The target is a LytTR family transcriptional regulator DNA-binding domain-containing protein from Pseudomonas.

Target sequence, whose residues are written without a prefix: MKRTTVKALYRGKPVVWPVEQITHFQHADKYTVAHHIDGRELRLTDTIKVLADEFCRQFLLVNRGVLVARARIRQVMHAPERIEGAVYLEGVDNPLPCSRSRMPVVKDFLRCSA

Starting antibody Fv, with heavy (H:) and light (L:) chains each numbered sequentially: VH: QVQLQQSGADLVRPGASVKLSCTASGFLITKHEIHWVKQRPEQGLEWIGRIQPKYGETKYAPKFQDKATLTADTSSNTAYLQLSSLTSEDTAVYYCGRIMSFLSWGQGTTLTVSS VL: DIVMTQSQKLMSTSVGDRVSITCKASQIIGFLNAWYQQKPGQSPKPLIYLGSYRNTGVPDRFTGSGSGTDFTLTINNVQSDDLADYFCLQHFKTPWTFGAGTKLELK

In silico complex, binder last:
């Protein structure tokens, strides 16, 4: 059974976010952080691996610790000031790191979605 | 409503310093990069630099490295551009904005440097 | 620094026409191009990001195309409200740089 929301505490209060409003999940320290389209962050106990398996239709793994909303992917390319490739998402100011092995997967996704 | 409100027009003397403000409403500046752009009729649009307010990290165009200082006050949700050792070359309209999210820029601040 | 060249400084057009504004980068910048519109007394307004994506609220008669070094902003069915200055930007490498602009005016 596949959930459509994520739940956790935000500033001590319970919150429930629809996954459709999440731009990406990113590992930070010992937590996974869900990033809302409006810029809010939510710390989750779920691992990136668990989330990638659960939400594989809506999200694409682009790096070991980075899972991005498929519908929001706009571009991927090597950037001159970055060690890894960069994935550019709608509504996210900073591009996210994309591993070299995942670059072809993202490029294929963009080509097939065109 | 997402908005960037810039400080009002300023008239300053050569050699002085000035600090221009850019206050965000509808979003937290800690979640975004704030960019600054200078506009003069003959020189067009020039990127000054950007700040990531969460970390205080800055990058500057080399032309502005010794002219501009970018800061932010996260408690007031405000970014600042400080310009030092002002000359007539600093007379311009200055904009703040979120370039990568493609929101509208602030309304601009006109700075006039005159004896 | 990467130079963004808008070879057309001024373009004259009529309402209903199709206009193409070009911008050339001095080196490959991939898809990291944007287009801005500016009317007198106003701040620049974002039109196109990442070479081809329209910003929120931008009419679909505005299209961005190109990659690498050659970029084009096309305005179909020009309206009087589209008369403005148009600037391209690269954000591939710092310092980020703008083209000198193209003014679109009525014949």
């Amino acid at each position: 059974m596949k959930r459509t929301t994520v739940k956790a505490l935000y500033r001590g209060k319970p919150v429930v976010w629809p996954v459709e409003q999440i731009t990406h999940f990113q590992h930070a320290d010992k937590y996974t952080v869900a990033h809302h389209i409006d810029g809010r962050e939510l710390r989750l106990t779920d691992t990136i691996k668990v989330l990638a398996d659960e939400f594989c239709r809506q999200f694409l793994l682009v790096n070991r610790g980075v899972l991005v909303a498929r519908a929001r992917i706009r571009q991927v390319m090597h950037a001159p000031e970055r060690i890894e490739g960069a994935v550019y998402l709608e509504g996210v100011d900073n591009p996210l790191p994309c591993s070299r092995s995942r670059m072809p997967v993202v490029k294929d996704f963009l080509r097939c979605s065109a | 409503q997402v908005q960037l409100q810039q400080s009002g027009a300023d008239l300053v003397r050569p050699g002085a310093s000035v600090k221009l403000s850019c206050t965000a409403s509808g979003f937290l500046i800690t979640k975004h990069e704030i960019h600054w752009v200078k506009q003069r009729p003959e020189q067009g649009l020039e990127w000054i630099g950007r700040i990531q307010p969460k970390y205080g990290e800055t990058k500057y165009a080399p032309k502005f490295q010794d002219k501009a200082t970018l800061t932010a006050d996260t408690s007031s949700n405000t970014a600042y551009l400080q310009l030092s050792s002002l000359t007539s070359e600093d007379t311009a309209v200055y904009y703040c904005g979120r370039i990568m999210s493609f929101l509208s820029w602030g309304q601009g601040t006109t700075l006039t440097v005159s004896s | 620094d990467i130079v963004m060249t808008q070879s057309q400084k001024l373009m004259s057009t009529s309402v209903g026409d199709r206009v193409s504004i070009t911008c050339k980068a001095s080196q490959i910048i991939g898809f990291l191009n944007a287009w801005y519109q500016q009317k007198p007394g106003q701040s620049p307004k974002p039109l196109i990001y990442l070479g081809s994506y329209r910003n929120t609220g931008v009419p679909d008669r505005f299209t961005g195309s190109g990659s690498g070094t050659d970029f084009t902003l096309t305005i179909n069915n020009v309206q009087s409200d589209d008369l403005a200055d148009y600037f391209c930007l690269q954000h591939f490498k710092t310092p980020w740089t703008f083209g000198a602009g193209t003014k679109l005016e009525l014949k």

All structures and changes in binding described here are a computational model's predictions, not measurements.

The first mutant carries H:S101→T in CDR-H3, where the serine has no steady contact with the target. It is predicted to bind about as tightly as the start, which remains the working design. The threonine forms a hydrogen bond to the target's D93, but this brings no clear gain.

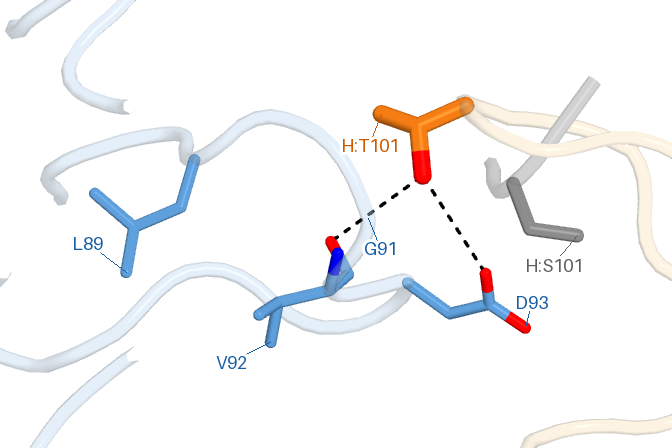
H:S101→T beside target L89, G91, V92 and D93, with the old side chain in gray, the new one in orange and the target's residues in blue. Here and below, any dashes link polar atoms that lie close in one sampled model; the discussion ignores those that don't recur across predictions.

H:E33→Q removes the charge from a CDR-H1 glutamate that rests against N94. Predicted binding is weaker, and the swap is dropped. The model cannot place this mutant with confidence, so there are no new contacts to read. Since glutamine is nearly the same size as glutamate, the charge may matter.

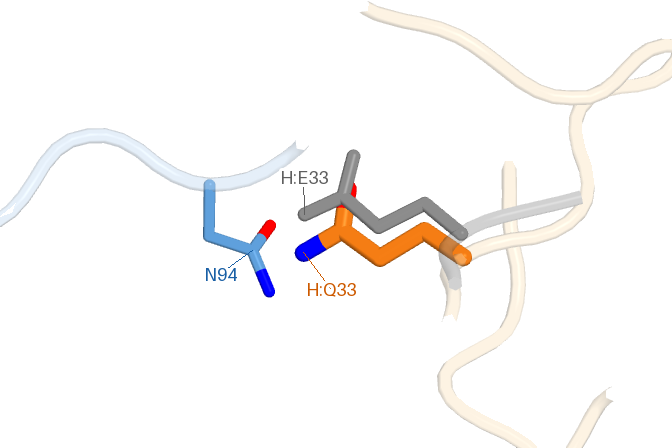
H:E33→Q near target N94, with the mutant laid onto the earlier design's pose.

Next, H:L28→I is paired with L:Y53→N. H:L28 has no lasting contact, while L:Y53 in CDR-L2 lies against R74 and hydrogen bonds to its backbone. The pair is predicted to bind much more weakly and is set aside. No reliable pose emerges. Asparagine has less reach and surface than tyrosine, but the loss cannot be assigned to either swap alone.

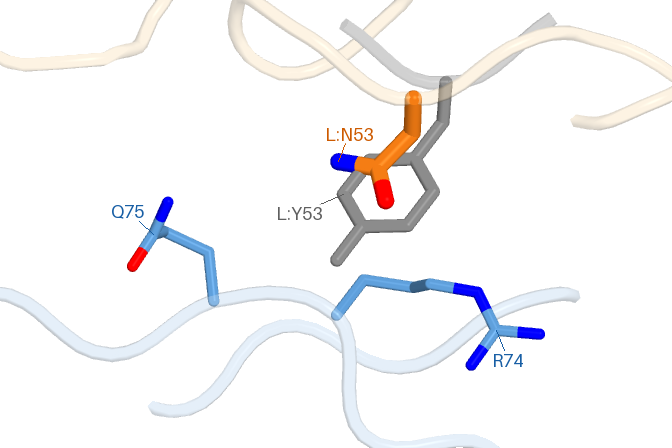
L:Y53→N beside target R74 and Q75.

The light chain takes L:G30→I, L:L32→I, L:F92→W and L:K93→W together. In CDR-L1, L:G30 grazes M77, and L:L32 sits against M77 and Y88. In CDR-L3, L:F92 meets M77 and P80, and L:K93 brushes P80 and E81. The model predicts far weaker binding, so none is kept. The pose is uncertain, though so much added bulk could crowd the surface around M77 and P80.

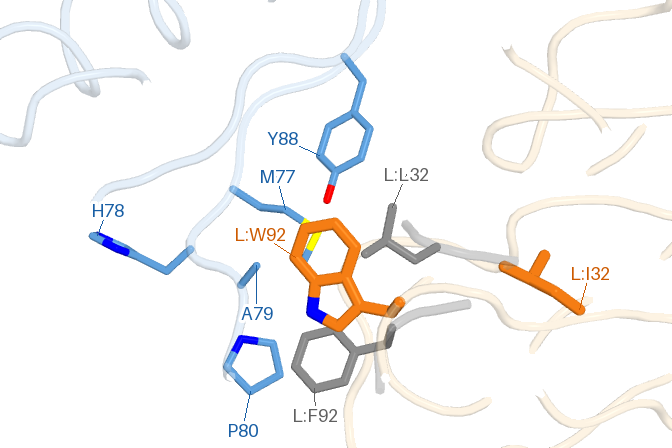
L:F92→W and L:L32→I, laid onto the earlier design's pose, near target M77, P80 and Y88.

H:F102→L replaces a CDR-H3 phenylalanine that has no consistent contact with the target. Predicted binding is essentially unchanged, and the working design keeps its phenylalanine. The leucine settles against G91, and L:T94 gains packing on E81, but these additions apparently count for little.

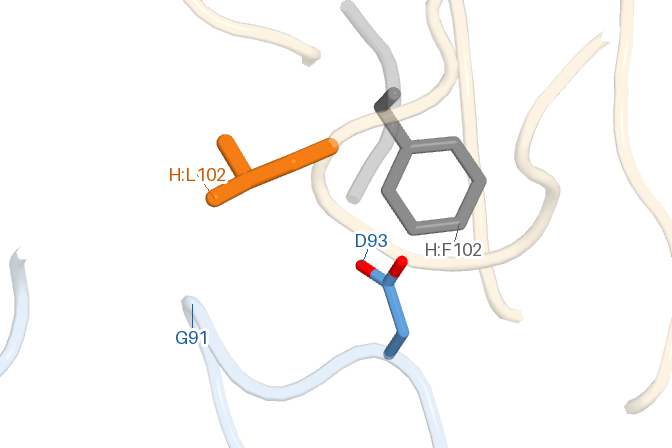
H:F102→L near target G91 and D93.

A further mutant combines H:L28→I, H:H32→F, H:S101→T and L:Y53→N. H:L28 and H:S101 lack steady contacts, H:H32 touches and hydrogen bonds to D93, and L:Y53 rests on R74 with a hydrogen bond to its backbone. This combination is predicted to bind more tightly and becomes the working design.

The pose shifts. H:I28 makes a backbone-to-backbone hydrogen bond with D38 and lies against G39 and R40, while H:F32 spans D38, G39 and D93. H:T101 skims the stretch from L89 to D93, and L:N53 stays against R74. Elsewhere, H:F27 reaches D38, the H:E33 backbone bonds to D93, and L:Y49 bonds to R74. The salt bridge from H:K59 to E81 disappears, as does the packing of H:E33 on N94 and L:L32 on M77.

H:L28→I and L:Y53→N do badly as a pair, so their effect seems to depend on the swaps around them. The H:F32 ring may help by lying across two target loops, but H:H32→F is never tested alone.

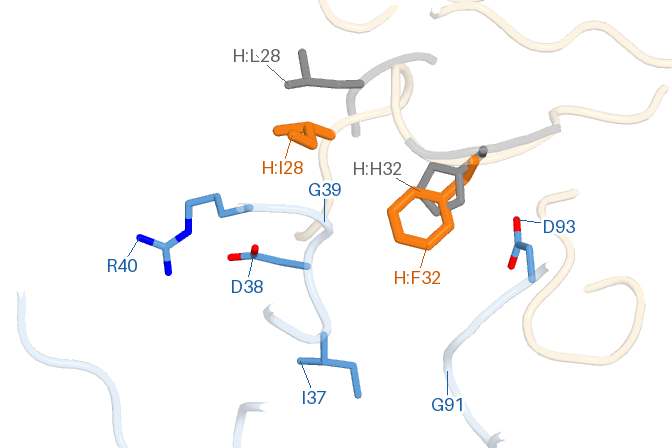
H:H32→F and H:L28→I beside target D38, G39, R40 and D93.

H:P53→A changes a CDR-H2 proline that makes no steady contact. Tighter binding is predicted, and the alanine joins the working design. It has no steady contact either, but its neighbor H:K54 now forms a salt bridge with E41. H:T101 also gains a backbone-to-backbone hydrogen bond with G91 and a bond to the V92 backbone. Proline restricts the chain, so removing it may let CDR-H2 relax and the heavy chain seat more closely.

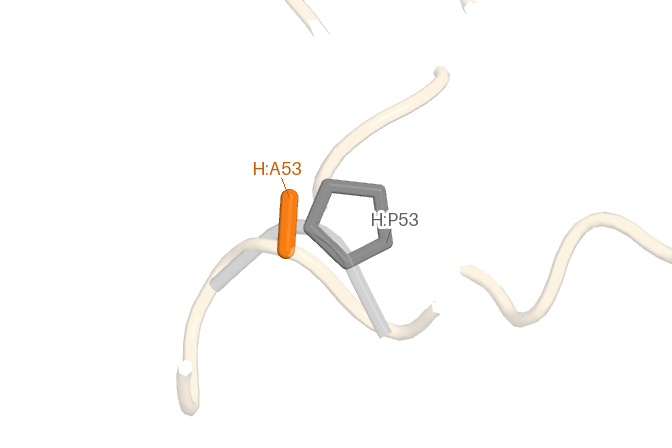
H:P53→A, with no target residue close enough to be drawn.

H:F32→L comes with H:F102→S. The first ring covers D38, G39 and D93, and the second now rests on G91. With both replaced, the mutant is predicted to bind far more weakly, and both phenylalanines stay. The model finds no dependable pose. Lost nonpolar surface against the target's loops is a plausible cause, though the two swaps cannot be separated.

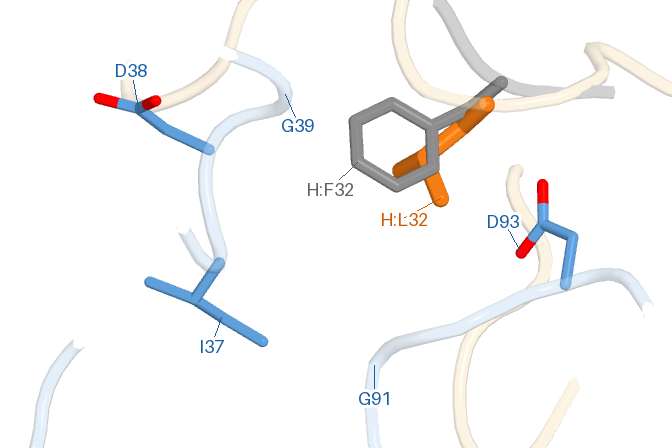
H:F32→L, laid onto the earlier design's pose, near target D38, G39 and D93.

Another set comprises H:F32→Y, L:F31→Y, L:L50→I and L:F92→L. H:F32 lies across D38, G39 and D93, L:F31 touches Q75, and L:L50 sits on Q75 and Y88. L:F92 no longer has a steady contact. Predicted binding becomes much weaker, leaving the working design as it is. No trustworthy pose shows why. The swaps look conservative, but added hydroxyls need room and partners, and isoleucine branches closer to the backbone than leucine, so any of several could disturb a close fit.

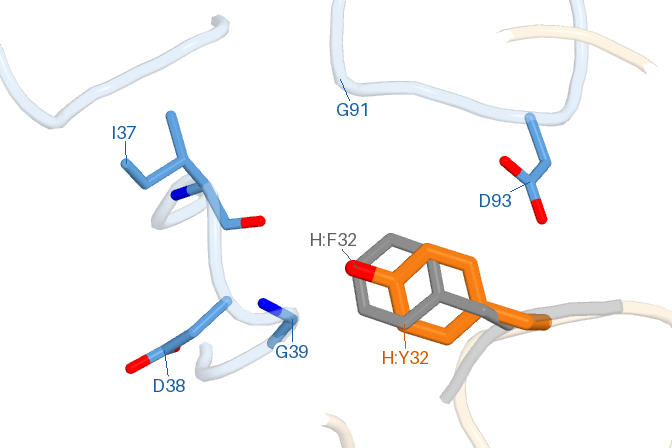
H:F32→Y beside target D38, G39 and D93.

H:I28→L, H:K31→Q, L:F31→Y and L:F92→Y go in together. H:I28 lies on R40 and shares a backbone hydrogen bond with D38, H:K31 rests on G39, L:F31 meets Q75, and L:F92 has no regular partner. The result is a large predicted weakening, and the set is discarded. Again the pose is unresolved. L:F31→Y appears in both this mutant and the previous one, which makes it suspect without proving it responsible.

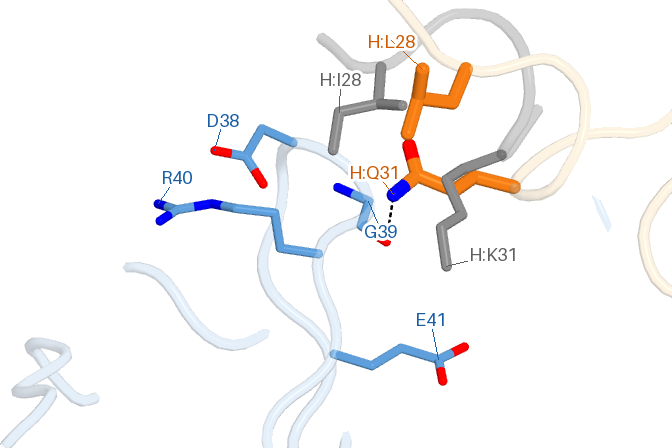
H:K31→Q and H:I28→L near target D38, G39, R40 and E41.

L:G30→D is tried with L:F92→Y. The glycine only brushes M77, and the phenylalanine has no steady contact. This mutant is predicted to bind more tightly, and both swaps are carried forward. L:D30 now rests against M77, L:Y92 still has no steady partner, and H:R98 loses its salt bridge with D93. A short side chain may usefully fill space beside M77, but neither swap is isolated and the contacts explain the gain only in part.

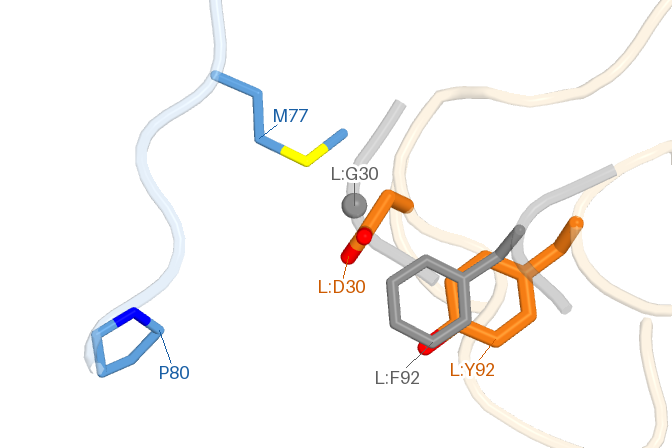
L:G30→D and L:F92→Y near target M77 and P80.

The next mutant has H:K31→R, H:F102→Y, L:Y49→L and L:L50→S. H:K31 touches G39 and H:F102 touches G91. The framework residue L:Y49 lies against R74 and hydrogen bonds to it, while L:L50 covers Q75 and Y88 and bonds to Q75 through its backbone. Far weaker binding is predicted, so the working design stands. There is no credible pose to inspect. Leucine cannot supply the tyrosine's hydroxyl and serine offers little packing, so the hold on the R74–Q75 strand may suffer, although the heavy-chain swaps could contribute.

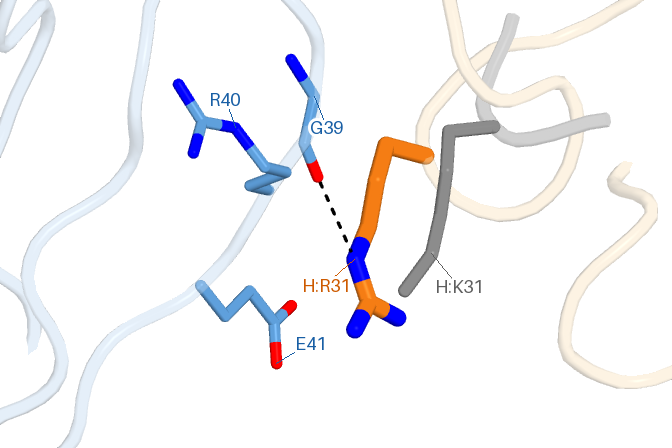
H:K31→R beside target G39, R40 and E41.

H:F102→L returns, this time in a design where the phenylalanine rests on G91. The prediction shows no real change in binding, and the swap is not adopted. Leucine touches I37, E90 and G91. H:T101 gains packing on E90 and trades its backbone-to-backbone bond with G91 for another hydrogen bond to that backbone. Either nonpolar side chain seems adequate here, even though leucine reaches more of the target.

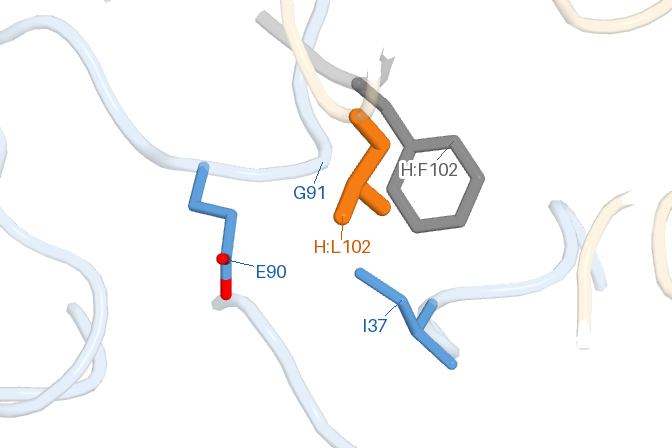
H:F102→L beside target I37, E90 and G91.

H:Q52→K puts a positive charge in CDR-H2, in place of a glutamine with no stable contact. Binding is predicted to stay about level, so the glutamine remains. The lysine only grazes N94 and forms no salt bridge, which probably explains why the charge adds little.

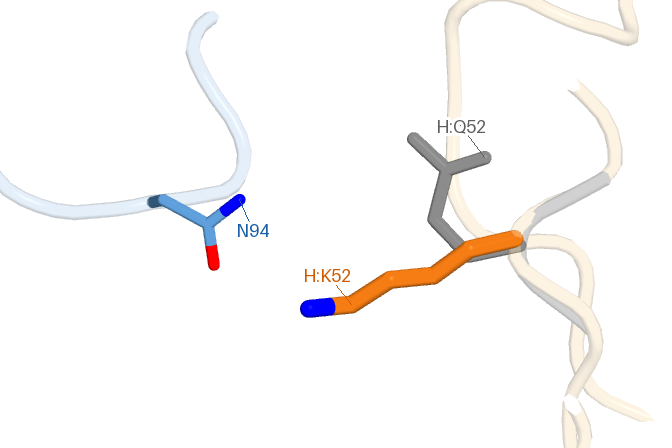
H:Q52→K near target N94.

H:T101→L replaces a threonine that hydrogen bonds to the backbones of L89 and V92 and pairs its own backbone with that of G91. The mutant is predicted to bind more weakly, and the threonine is retained. Leucine packs against L89 and V92, but the hydrogen bonds are gone, and a restored salt bridge from H:R98 to D93 does not compensate. This stretch of exposed backbone seems to prefer a small hydroxyl side chain, which also fits the similar showing of serine and threonine in the starting design.

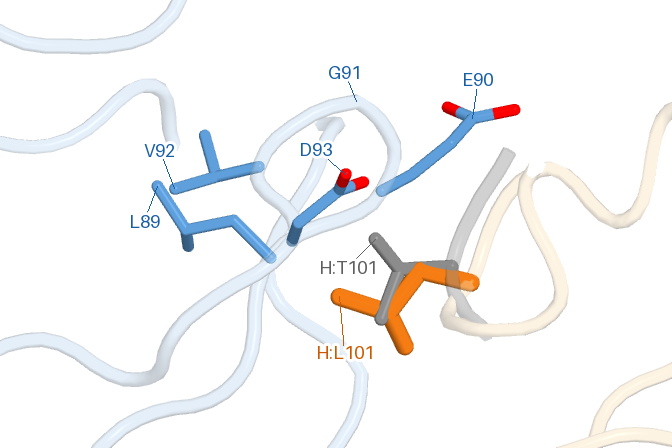
H:T101→L beside target L89, G91, V92 and D93.

H:K31→R, H:E33→G, L:Y49→A and L:S52→D are introduced as a group. H:K31 rests on G39, the H:E33 backbone bonds to D93, L:Y49 holds R74 by packing and a hydrogen bond, and L:S52 just brushes Q75. The model predicts much weaker binding, and nothing is carried forward. The mutant has no well-defined pose. Alanine removes the ring beside R74 and glycine may loosen CDR-H1. However, both mutants that replace L:Y49 also carry H:K31→R, so the cause stays open.

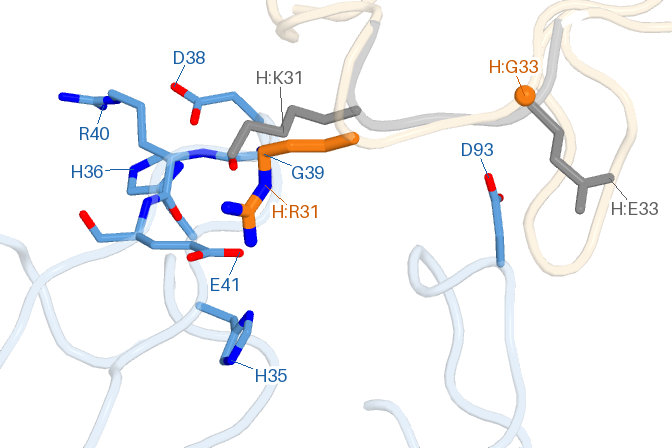
H:K31→R and H:E33→G, laid onto the earlier design's pose, near target G39, R40, E41 and D93.

H:F102→L is now combined with L:F31→A. H:F102 touches G91, and L:F31 spreads over Q75, M77 and Y88. Predicted binding weakens, and neither swap is kept. H:L102 again meets I37, E90 and G91, and H:T101 rearranges as before, this time also losing its bond to V92. L:A31 still touches Q75 and M77 but no longer reaches Y88, while L:L32 picks up M77. Because H:F102→L alone makes little difference in this design, the loss points to L:F31→A, probably through the missing ring against Y88.

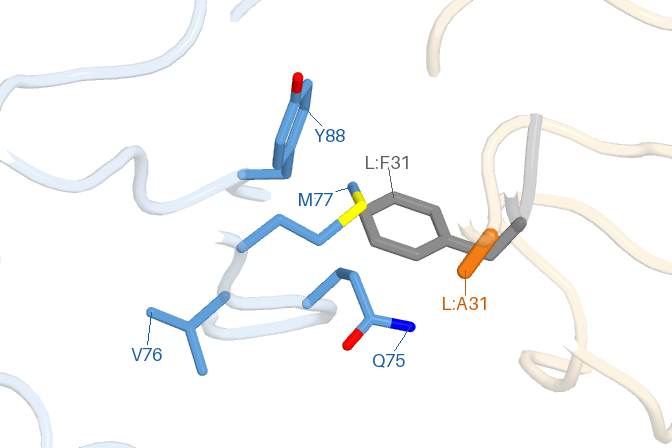
L:F31→A beside target Q75, M77 and Y88.

The best design overall is the working design, carrying H:L28→I, H:H32→F, H:P53→A, H:S101→T, L:G30→D, L:Y53→N and L:F92→Y. It is predicted to bind far more tightly than the start, with moderate confidence in the modelled interface.

Final sequence: VH: QVQLQQSGADLVRPGASVKLSCTASGFIITKFEIHWVKQRPEQGLEWIGRIQAKYGETKYAPKFQDKATLTADTSSNTAYLQLSSLTSEDTAVYYCGRIMTFLSWGQGTTLTVSS VL: DIVMTQSQKLMSTSVGDRVSITCKASQIIDFLNAWYQQKPGQSPKPLIYLGSNRNTGVPDRFTGSGSGTDFTLTINNVQSDDLADYFCLQHYKTPWTFGAGTKLELK

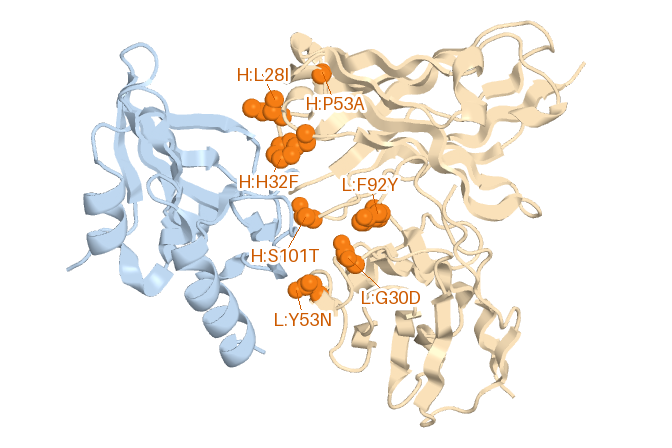
The whole final complex, with the target in pale blue, the binder in pale orange and the side chains that differ from the start as orange spheres.

On this target, the predictions favor a heavy chain that fits closely against the loops around D38 and E90–D93. H:I28 pairs its backbone with D38, H:F32 lays a nonpolar ring across D38, G39 and D93, and the H:E33 backbone bonds to D93. The clearest side-chain preference is at H:101, where threonine bonds to the target's backbone and leucine does worse. H:102 accepts phenylalanine or leucine. Alanine is favored over proline at H:53, apparently because it helps H:K54 reach E41 and H:T101 reach its loop.

For the light chain, the predictions favor broad coverage of the strand surface formed by R74, Q75, M77 and Y88. L:F31 supplies a ring that reaches Y88, L:L50 adds nonpolar packing, L:Y49 hydrogen bonds to R74, and L:D30 sits against M77. The evidence is firmest for L:F31, since the others change only alongside further swaps.

The predictions argue against shrinking L:F31, making H:101 large and nonpolar, and, at least in the starting pose, neutralizing H:E33. Mutants that add much bulk near M77 and P80, or replace H:F32 or L:Y49, also fare poorly, though only as groups of swaps. Extra contacts alone do not ensure tighter predicted binding, and the salt bridges to E81 and D93 can be lost while the design improves.